The target was FlgN from Mobiluncus, a protein whose family is known for chaperoning flagellar components.

Target sequence: MGGTEEESAMSLDALSRQLWKQRETLEVMLFKLEEERLITATASSRWLPRATRELEAVIAQAQTIELERSMESEAVAVDLGLPPDASLKEIAAAAEEPWQTLLNQHREALISLTSEIADMSQANQEVLSSLQRATQETLMSMQDTEEVYGEDGGIHVSGTGESTILDTSM

The binder was a 118-residue nanobody, numbered here sequentially along the chain rather than by an antibody scheme.

Starting sequence: QVQLVESGGGLVQAGGSLRLSCAASGSTILLYAMGWYRQAPGKERELVAAIAPNGDITYYADSVKGRFTISRDNAKNTVYLQMNSLKPEDTAVYYCAAKGFFDSWGYWGQGTQVTVSS

Predicted complex (target, then binder):
Amino acid sequence: MGGTEEESAMSLDALSRQLWKQRETLEVMLFKLEEERLITATASSRWLPRATRELEAVIAQAQTIELERSMESEAVAVDLGLPPDASLKEIAAAAEEPWQTLLNQHREALISLTSEIADMSQANQEVLSSLQRATQETLMSMQDTEEVYGEDGGIHVSGTGESTILDTSM
Amino acid sequence: QVQLVESGGGLVQAGGSLRLSCAASGSTILLYAMGWYRQAPGKERELVAAIAPNGDITYYADSVKGRFTISRDNAKNTVYLQMNSLKPEDTAVYYCAAKGFFDSWGYWGQGTQVTVSS
């Protein structure tokens, strides 16, 4: 029962469905973040605790979906003969069309959504510090990988020349 | 900044059990997916188990399914790995990790050694 082209196509389809779920959840998160900002801006203390609880529920859901997506990515990576920790970029590069194009479209959308979420979270730090840290780490991982090009053998430890310990007062 | 400290490792005979704990500090883990990785000498690090923020979804590597159980207590800011029916091939340094959003486990503990003797 080895991996076959049909099994790889089935697992790529499953990964794409999971990525769609993730994109939809992140769009809800942006909506809830905007809701939080507007409630804060109007000093609507009556509604702020509810807006915070609803946002926290969406964040937890997004992390559950990301965990599921990351497990599916590992399965797909193995089916494609890649290391199990291959990035979405590496999976897309190894996949046949139409999956290569579809996965890159997902990747671009997720980077954009995550960047918007990070920006909104940073603007409202007191309520959203955990979200801000998680999104910043994700963006740094995804963007640093693209910037470095991997001439050092694939696993980059960049940031050693820059302090990897970020200023906590940032 | 989440800081993760593992404990509960040690030497145990094959067939025995250990419970690892991962205490988090600096920030709550309430909104993080959490996981346990292990790395045996000369081998690549592998994911052993993971758990969603609310605990409603868990993942296990095939090699540990049925023997290991991941759990979390968000009120205590702690993640656990119950390891039963231990085998010599489970010998490794075990690391606790907290998940970023995509393609990253953003925070790692220092690891705890588990040694299973035959």
């Amino acid at each position: 029962m080895g991996g076959t082209e049909e099994e790889s196509a089935m697992s790529l389809d499953a990964l794409s469905r999971q990525l769609w779920k993730q994109r939809e959840t992140l769009e809800v998160m942006l909506f809830k973040l905007e809701e939080e900002r507007l409630i804060t801006a109007t000093a609507s203390s009556r509604w702020l605790p509810r807006a915070t609880r609803e946002l926290e529920a969406v964040i937890a859901q997004a992390q559950t979906i990301e965990l599921e997506r990351s497990m599916e990515s590992e399965a797909v990576a193995v089916d494609l003969g890649l290391p199990p920790d291959a990035s979405l970029k590496e999976i897309a590069a190894a996949a046949e069309e139409p999956w290569q194009t579809l996965l890159n479209q997902h990747r671009e959308a997720l980077i954009s959504l995550t960047s918007e979420i990070a920006d909104m979270s940073q603007a409202n730090q007191e309520v959203l510090s955990s979200l801000q840290r998680a999104t910043q780490e994700t963006l740094m991982s995804m963007q640093d990988t693209e910037e470095v090009y991997g001439e050092d053998g694939g696993i980059h430890v960049s940031g050693t020349g820059e302090s990897t310990i970020l200023d906590t007062s940032m | 900044q989440v800081q993760l400290v593992e404990s509960g490792g040690g030497l145990v005979q094959a067939g025995g059990s250990l419970r690892l704990s991962c205490a988090a500090s600096g920030s709550t883990i309430l909104l993080y997916a959490m996981g346990w990785y292990r790395q045996a000498p000369g081998k690549e690090r592998e994911l052993v188990a993971a758990i969603a923020p609310n605990g409603d979804i868990t993942y296990y590597a095939d090699s540990v399914k049925g023997r290991f159980t991941i759990s979390r207590d968000n009120a205590k800011n702690t993640v656990y790995l119950q390891m039963n029916s231990l085998k010599p091939e489970d010998t490794a340094v075990y690391y606790c990790a907290a998940k970023g959003f995509f393609d990253s486990w953003g925070y790692w503990g220092q690891g705890t050694q588990v040694t299973v003797s035959s």

The site was almost entirely helical, centred on the target's stretch from E56 to E74, where nonpolar I59, A60, L67 and M71 lay among polar and charged residues. The nanobody's CDR1, CDR2 and adjoining framework rested along this stretch, while CDR3 also reached target residues such as Q22, M29, L110 and T138. Every structure and every effect on binding described here was computed, not measured.

The first variant, F101R, was a poorer predicted binder than the starting design. In CDR3, the phenylalanine had packed against the target's M29, L131 and T135, with a backbone hydrogen bond to T138. The arginine kept no consistent contact and the binder shifted, suggesting that this largely nonpolar patch was a poor home for a charge. The starting design remained the running best.

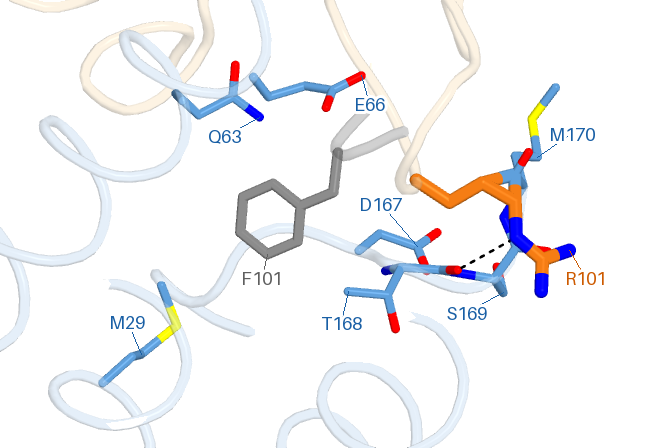
F101R near target M29, Q63 and E66, with the old side chain in gray, the new one in orange and target residues in blue. Each close-up shows one of several predicted models, with close polar atoms joined by dashes; only those that persist from model to model count as bonds in the text.

F101D, with the opposite charge at the same position, was predicted to weaken binding greatly. No reliable binding arrangement emerged, so there were no new contacts to read. Aspartate is short and costly to remove from water, and it probably could not replace the ring against target M29 and L131.

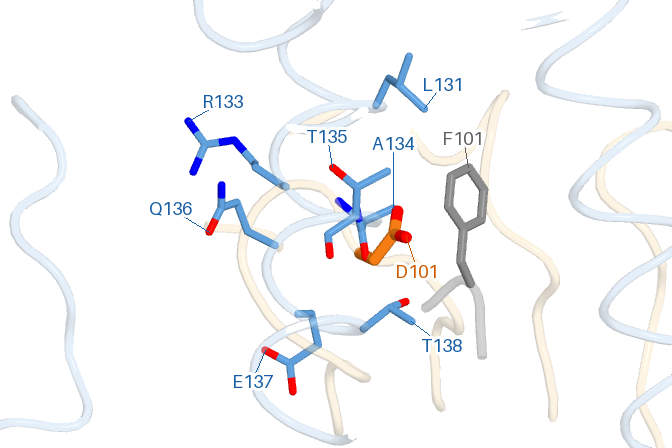
F101D laid onto the earlier design's pose, with target L131, A134, T135 and T138.

G100F, one residue earlier in CDR3, ranked far worse than the running best. The glycine had only grazed the target's Q63, E66 and T138, and with phenylalanine the binder could not be placed with confidence. Sparse contact need not mean spare room: a glycine may sit in a tight gap or allow a backbone turn that other residues resist.

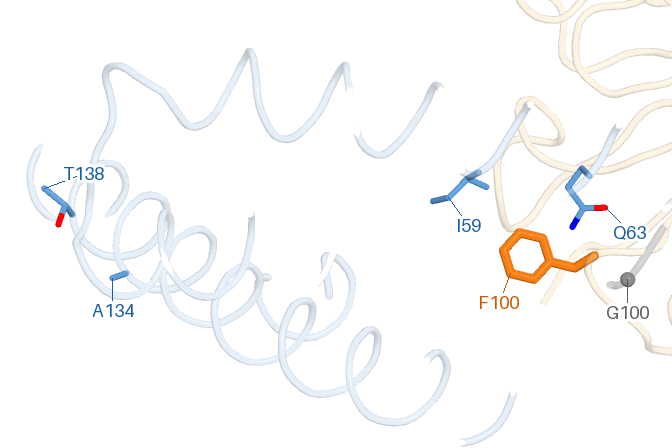
G100F with target I59, Q63, A134 and T138.

A52I in CDR2 was expected to hurt binding badly. Alanine's methyl group had rested on the target's T64, whereas the isoleucine variant had no dependable pose. A larger, branched side chain may have held the loop away from the helix. The starting design still stood.

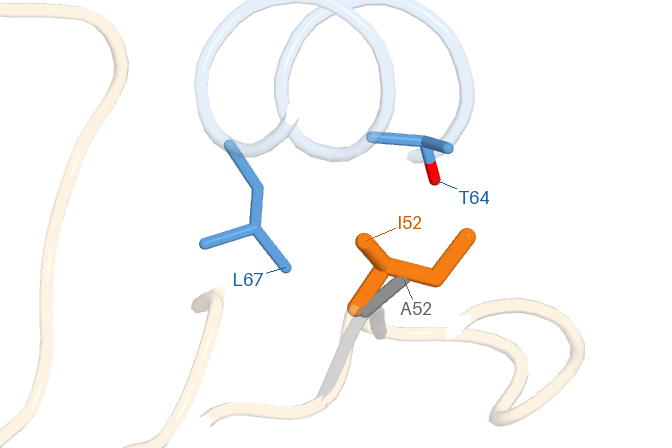
A52I laid onto the earlier design's pose, beside target T64 and L67.

Y32W in CDR1 was a much better predicted binder. The tyrosine had only brushed the target's S130 and A134, but the tryptophan packed against target I59 and Q63. The binder shifted, and its P53 gained contact with target T64. The broader indole ring probably covered helix surface that tyrosine had left unused. This variant became the running best, and later variants carried W32.

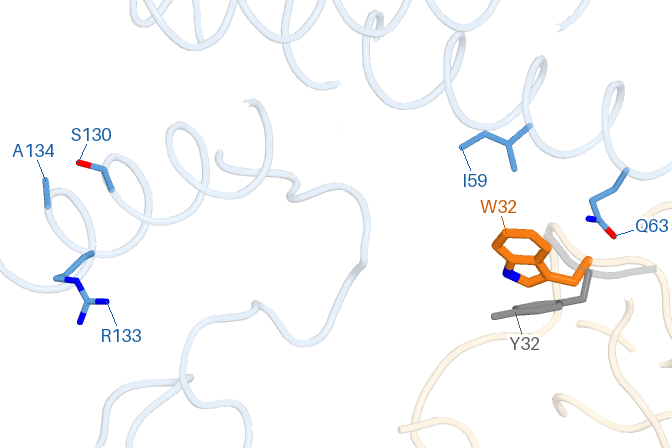
Y32W with target I59, Q63, S130 and A134.

F101S ranked far below the new running best. In the shifted pose, the binder's F101 had been nestled among target L26, M29, T114 and I117, and serine left the complex without a credible arrangement. Because serine is neutral, charge alone seemed unlikely to explain the results at this position; the large nonpolar ring itself appeared to matter.

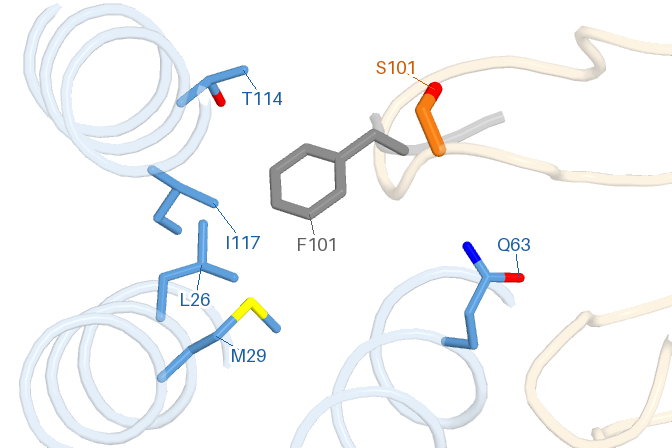
F101S laid onto the earlier design's pose, among target L26, M29, T114 and I117.

D103S in CDR3 was predicted to weaken binding sharply. The aspartate had packed on the target's R69 and formed a salt bridge with it, along with a hydrogen bond to the backbone of target L88 and a backbone hydrogen bond to target E66. Serine made only glancing contacts, with target E66, E147 and V148. The binder moved, and CDR1 gained contacts with target A60, A134 and E137 while losing those with E56, I59 and Q63. The carboxylate had probably anchored the loop in a way that a short hydroxyl could not.

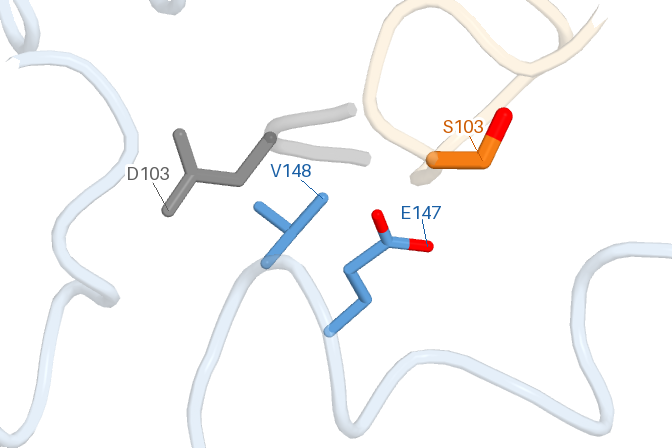
D103S with the old binder laid onto the new pose, near target E147 and V148.

L31K in CDR1 was a far poorer predicted binder. Leucine had lain against the target's E56 and I59, and the lysine variant gave no trustworthy pose. Although lysine might seem a natural partner for E56, the result suggested that nonpolar packing here was worth more than a possible salt bridge.

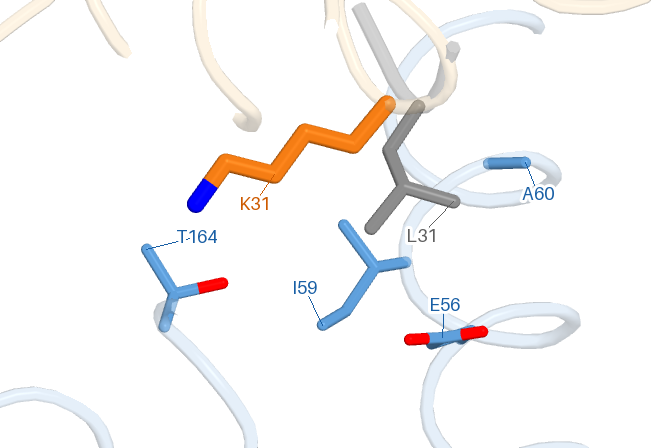
L31K laid onto the earlier design's pose, with target E56, I59 and A60.

F102Y added a single hydroxyl to CDR3 and was expected to hurt considerably. The phenylalanine had packed on target Q22, L88 and L110; tyrosine kept the two leucines but lost Q22. As the pose changed, the binder's F101 left target L26, T114 and I117 for I59 and Q63, and its framework E44 came near the like-charged target D85. The hydroxyl may have been hard to accommodate, displacing the neighbouring ring as well.

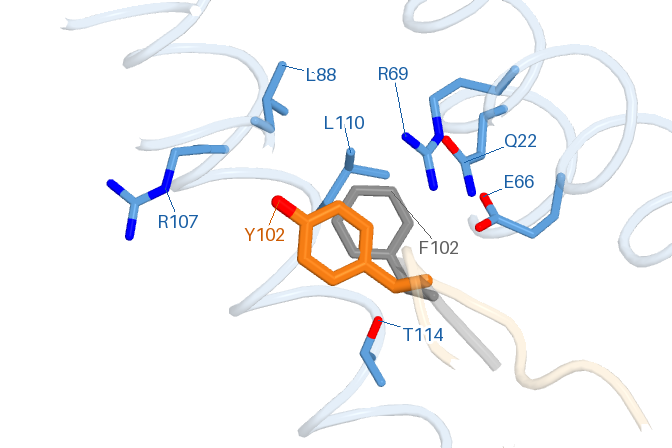
F102Y with target Q22, E66, L88 and L110.

F101Y, the same substitution one residue earlier, also ranked far worse. The binder shifted, and the ring kept target M29 but traded L26, T114 and I117 for Q63, L131 and A134, with a backbone hydrogen bond to T138. Being aromatic was apparently not enough. Like arginine, aspartate and serine, tyrosine brought a polar group to a place that seemed to prefer plain hydrocarbon.

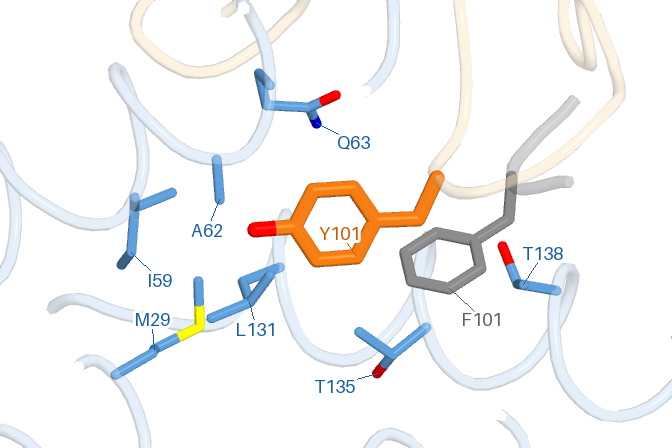
F101Y with target M29, Q63, L131 and T138.

I57L in CDR2 left predicted binding essentially unchanged. Leucine kept isoleucine's contacts with target T64 and E68 and added L67. Elsewhere, the binder's F102 picked up target L19 and R69, while its P53 lost target T64. The position seemed to accept either isomer, and the extra contacts brought no clear advantage, so the running best kept I57.

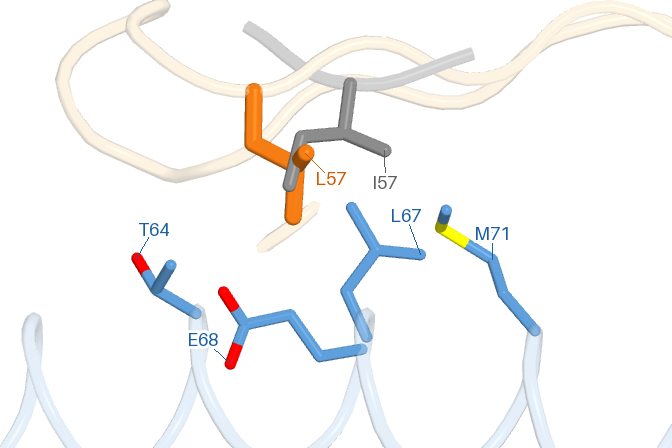
I57L with target T64, L67, E68 and M71.

S104R in CDR3 was predicted to weaken binding substantially. Serine had scarcely met the target's E66, whereas arginine formed a salt bridge with target E137 and packed on S141. However, the binder moved: W32 lost target Q63, Y59 lost its hydrogen bond to target E74, and F101 exchanged target T114 for Q63. The new ion pair probably did not repay the disturbance to the rest of the interface.

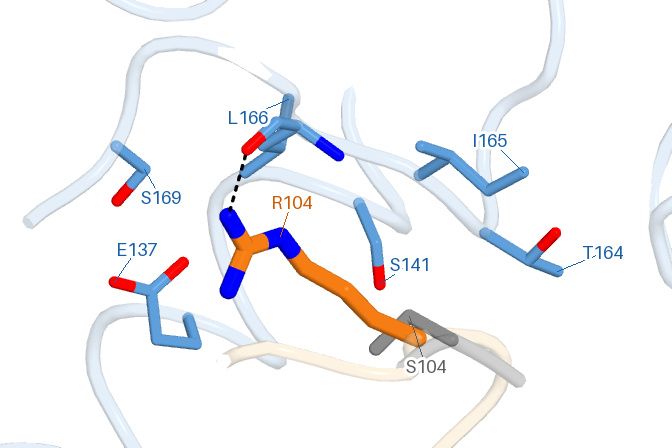
S104R with the old binder laid onto the new pose, near target E137 and S141.

G106D in CDR3 was a better predicted binder than the running best. Glycine had made no lasting contact, and aspartate only skimmed the target's A134 and E137, so its own contacts did not explain the gain. The pose shifted and the binder's F102 added packing on target E66 and R69, which may reflect an indirect effect on the loop's shape. Y32W+G106D became the running best.

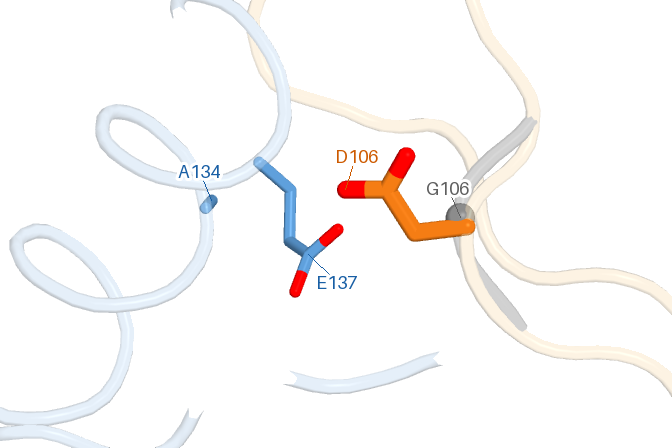
G106D with the old binder laid onto the new pose, near target A134 and E137.

A52I, now made on Y32W+G106D, ranked far worse. Alanine's contact with the target's T64 again gave way to a complex with no reliable pose. Seeing this in two backgrounds strengthened the inference that space against the helix was limited.

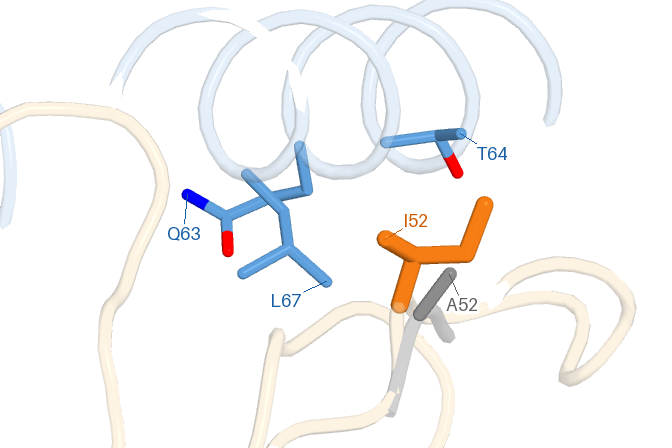
A52I laid onto the earlier design's pose, with target Q63, T64 and L67.

G100T was expected to hurt binding severely. In the running best, the glycine made a backbone hydrogen bond to the target's Q63; with threonine, the binder's placement was left uncertain. Threonine is much smaller than the phenylalanine tried earlier, so this position may have little room for a side chain, or may need glycine's backbone freedom.

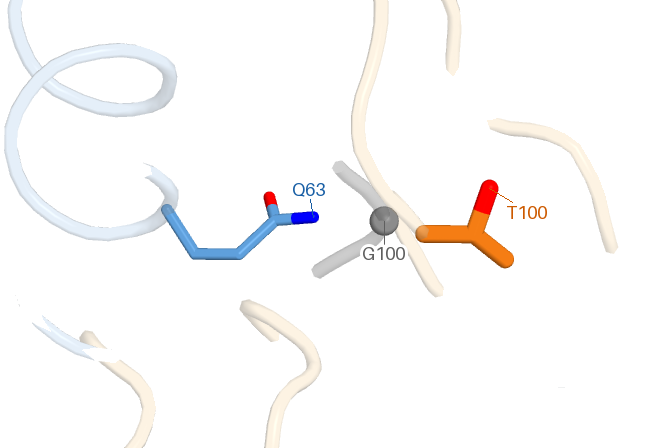
G100T beside target Q63.

The best design overall was Y32W+G106D, which ranked far better than the start and had a confidently predicted interface. In it, the binder's W32 lay against target Q63, S130, L131 and A134.

Final sequence: QVQLVESGGGLVQAGGSLRLSCAASGSTILLWAMGWYRQAPGKERELVAAIAPNGDITYYADSVKGRFTISRDNAKNTVYLQMNSLKPEDTAVYYCAAKGFFDSWDYWGQGTQVTVSS

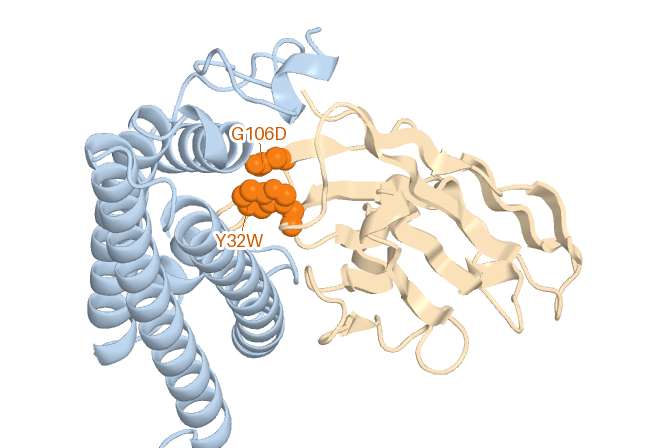
The final complex, with the target in pale blue, the binder in pale orange and the side chains changed by Y32W+G106D as orange spheres.

For this target, the predictions favored a binder whose CDR3 carried two phenylalanines: F101 against target L26, M29, I117 and L131, and F102 against target L19, L88, L110 and M142. They favored an aspartate at binder position 103 to pair with target R69, and glycine at 100 beside target Q63. Along the central helix, they favored leucine at binder position 31, tryptophan at 32, a small alanine at 52, and either isoleucine or leucine at 57. Aspartate at 106 was expected to help, perhaps indirectly. The binder's L47, A50 and Y59 covered target L67 and M71, and its K99 paired with target E66, but these positions were not varied. The predictions argued against polar groups at binder positions 101 and 102, even a lone hydroxyl, against added bulk at 52 or 100, against removing the charge at 103, and against lysine at 31 or arginine at 104 despite the target glutamates within reach.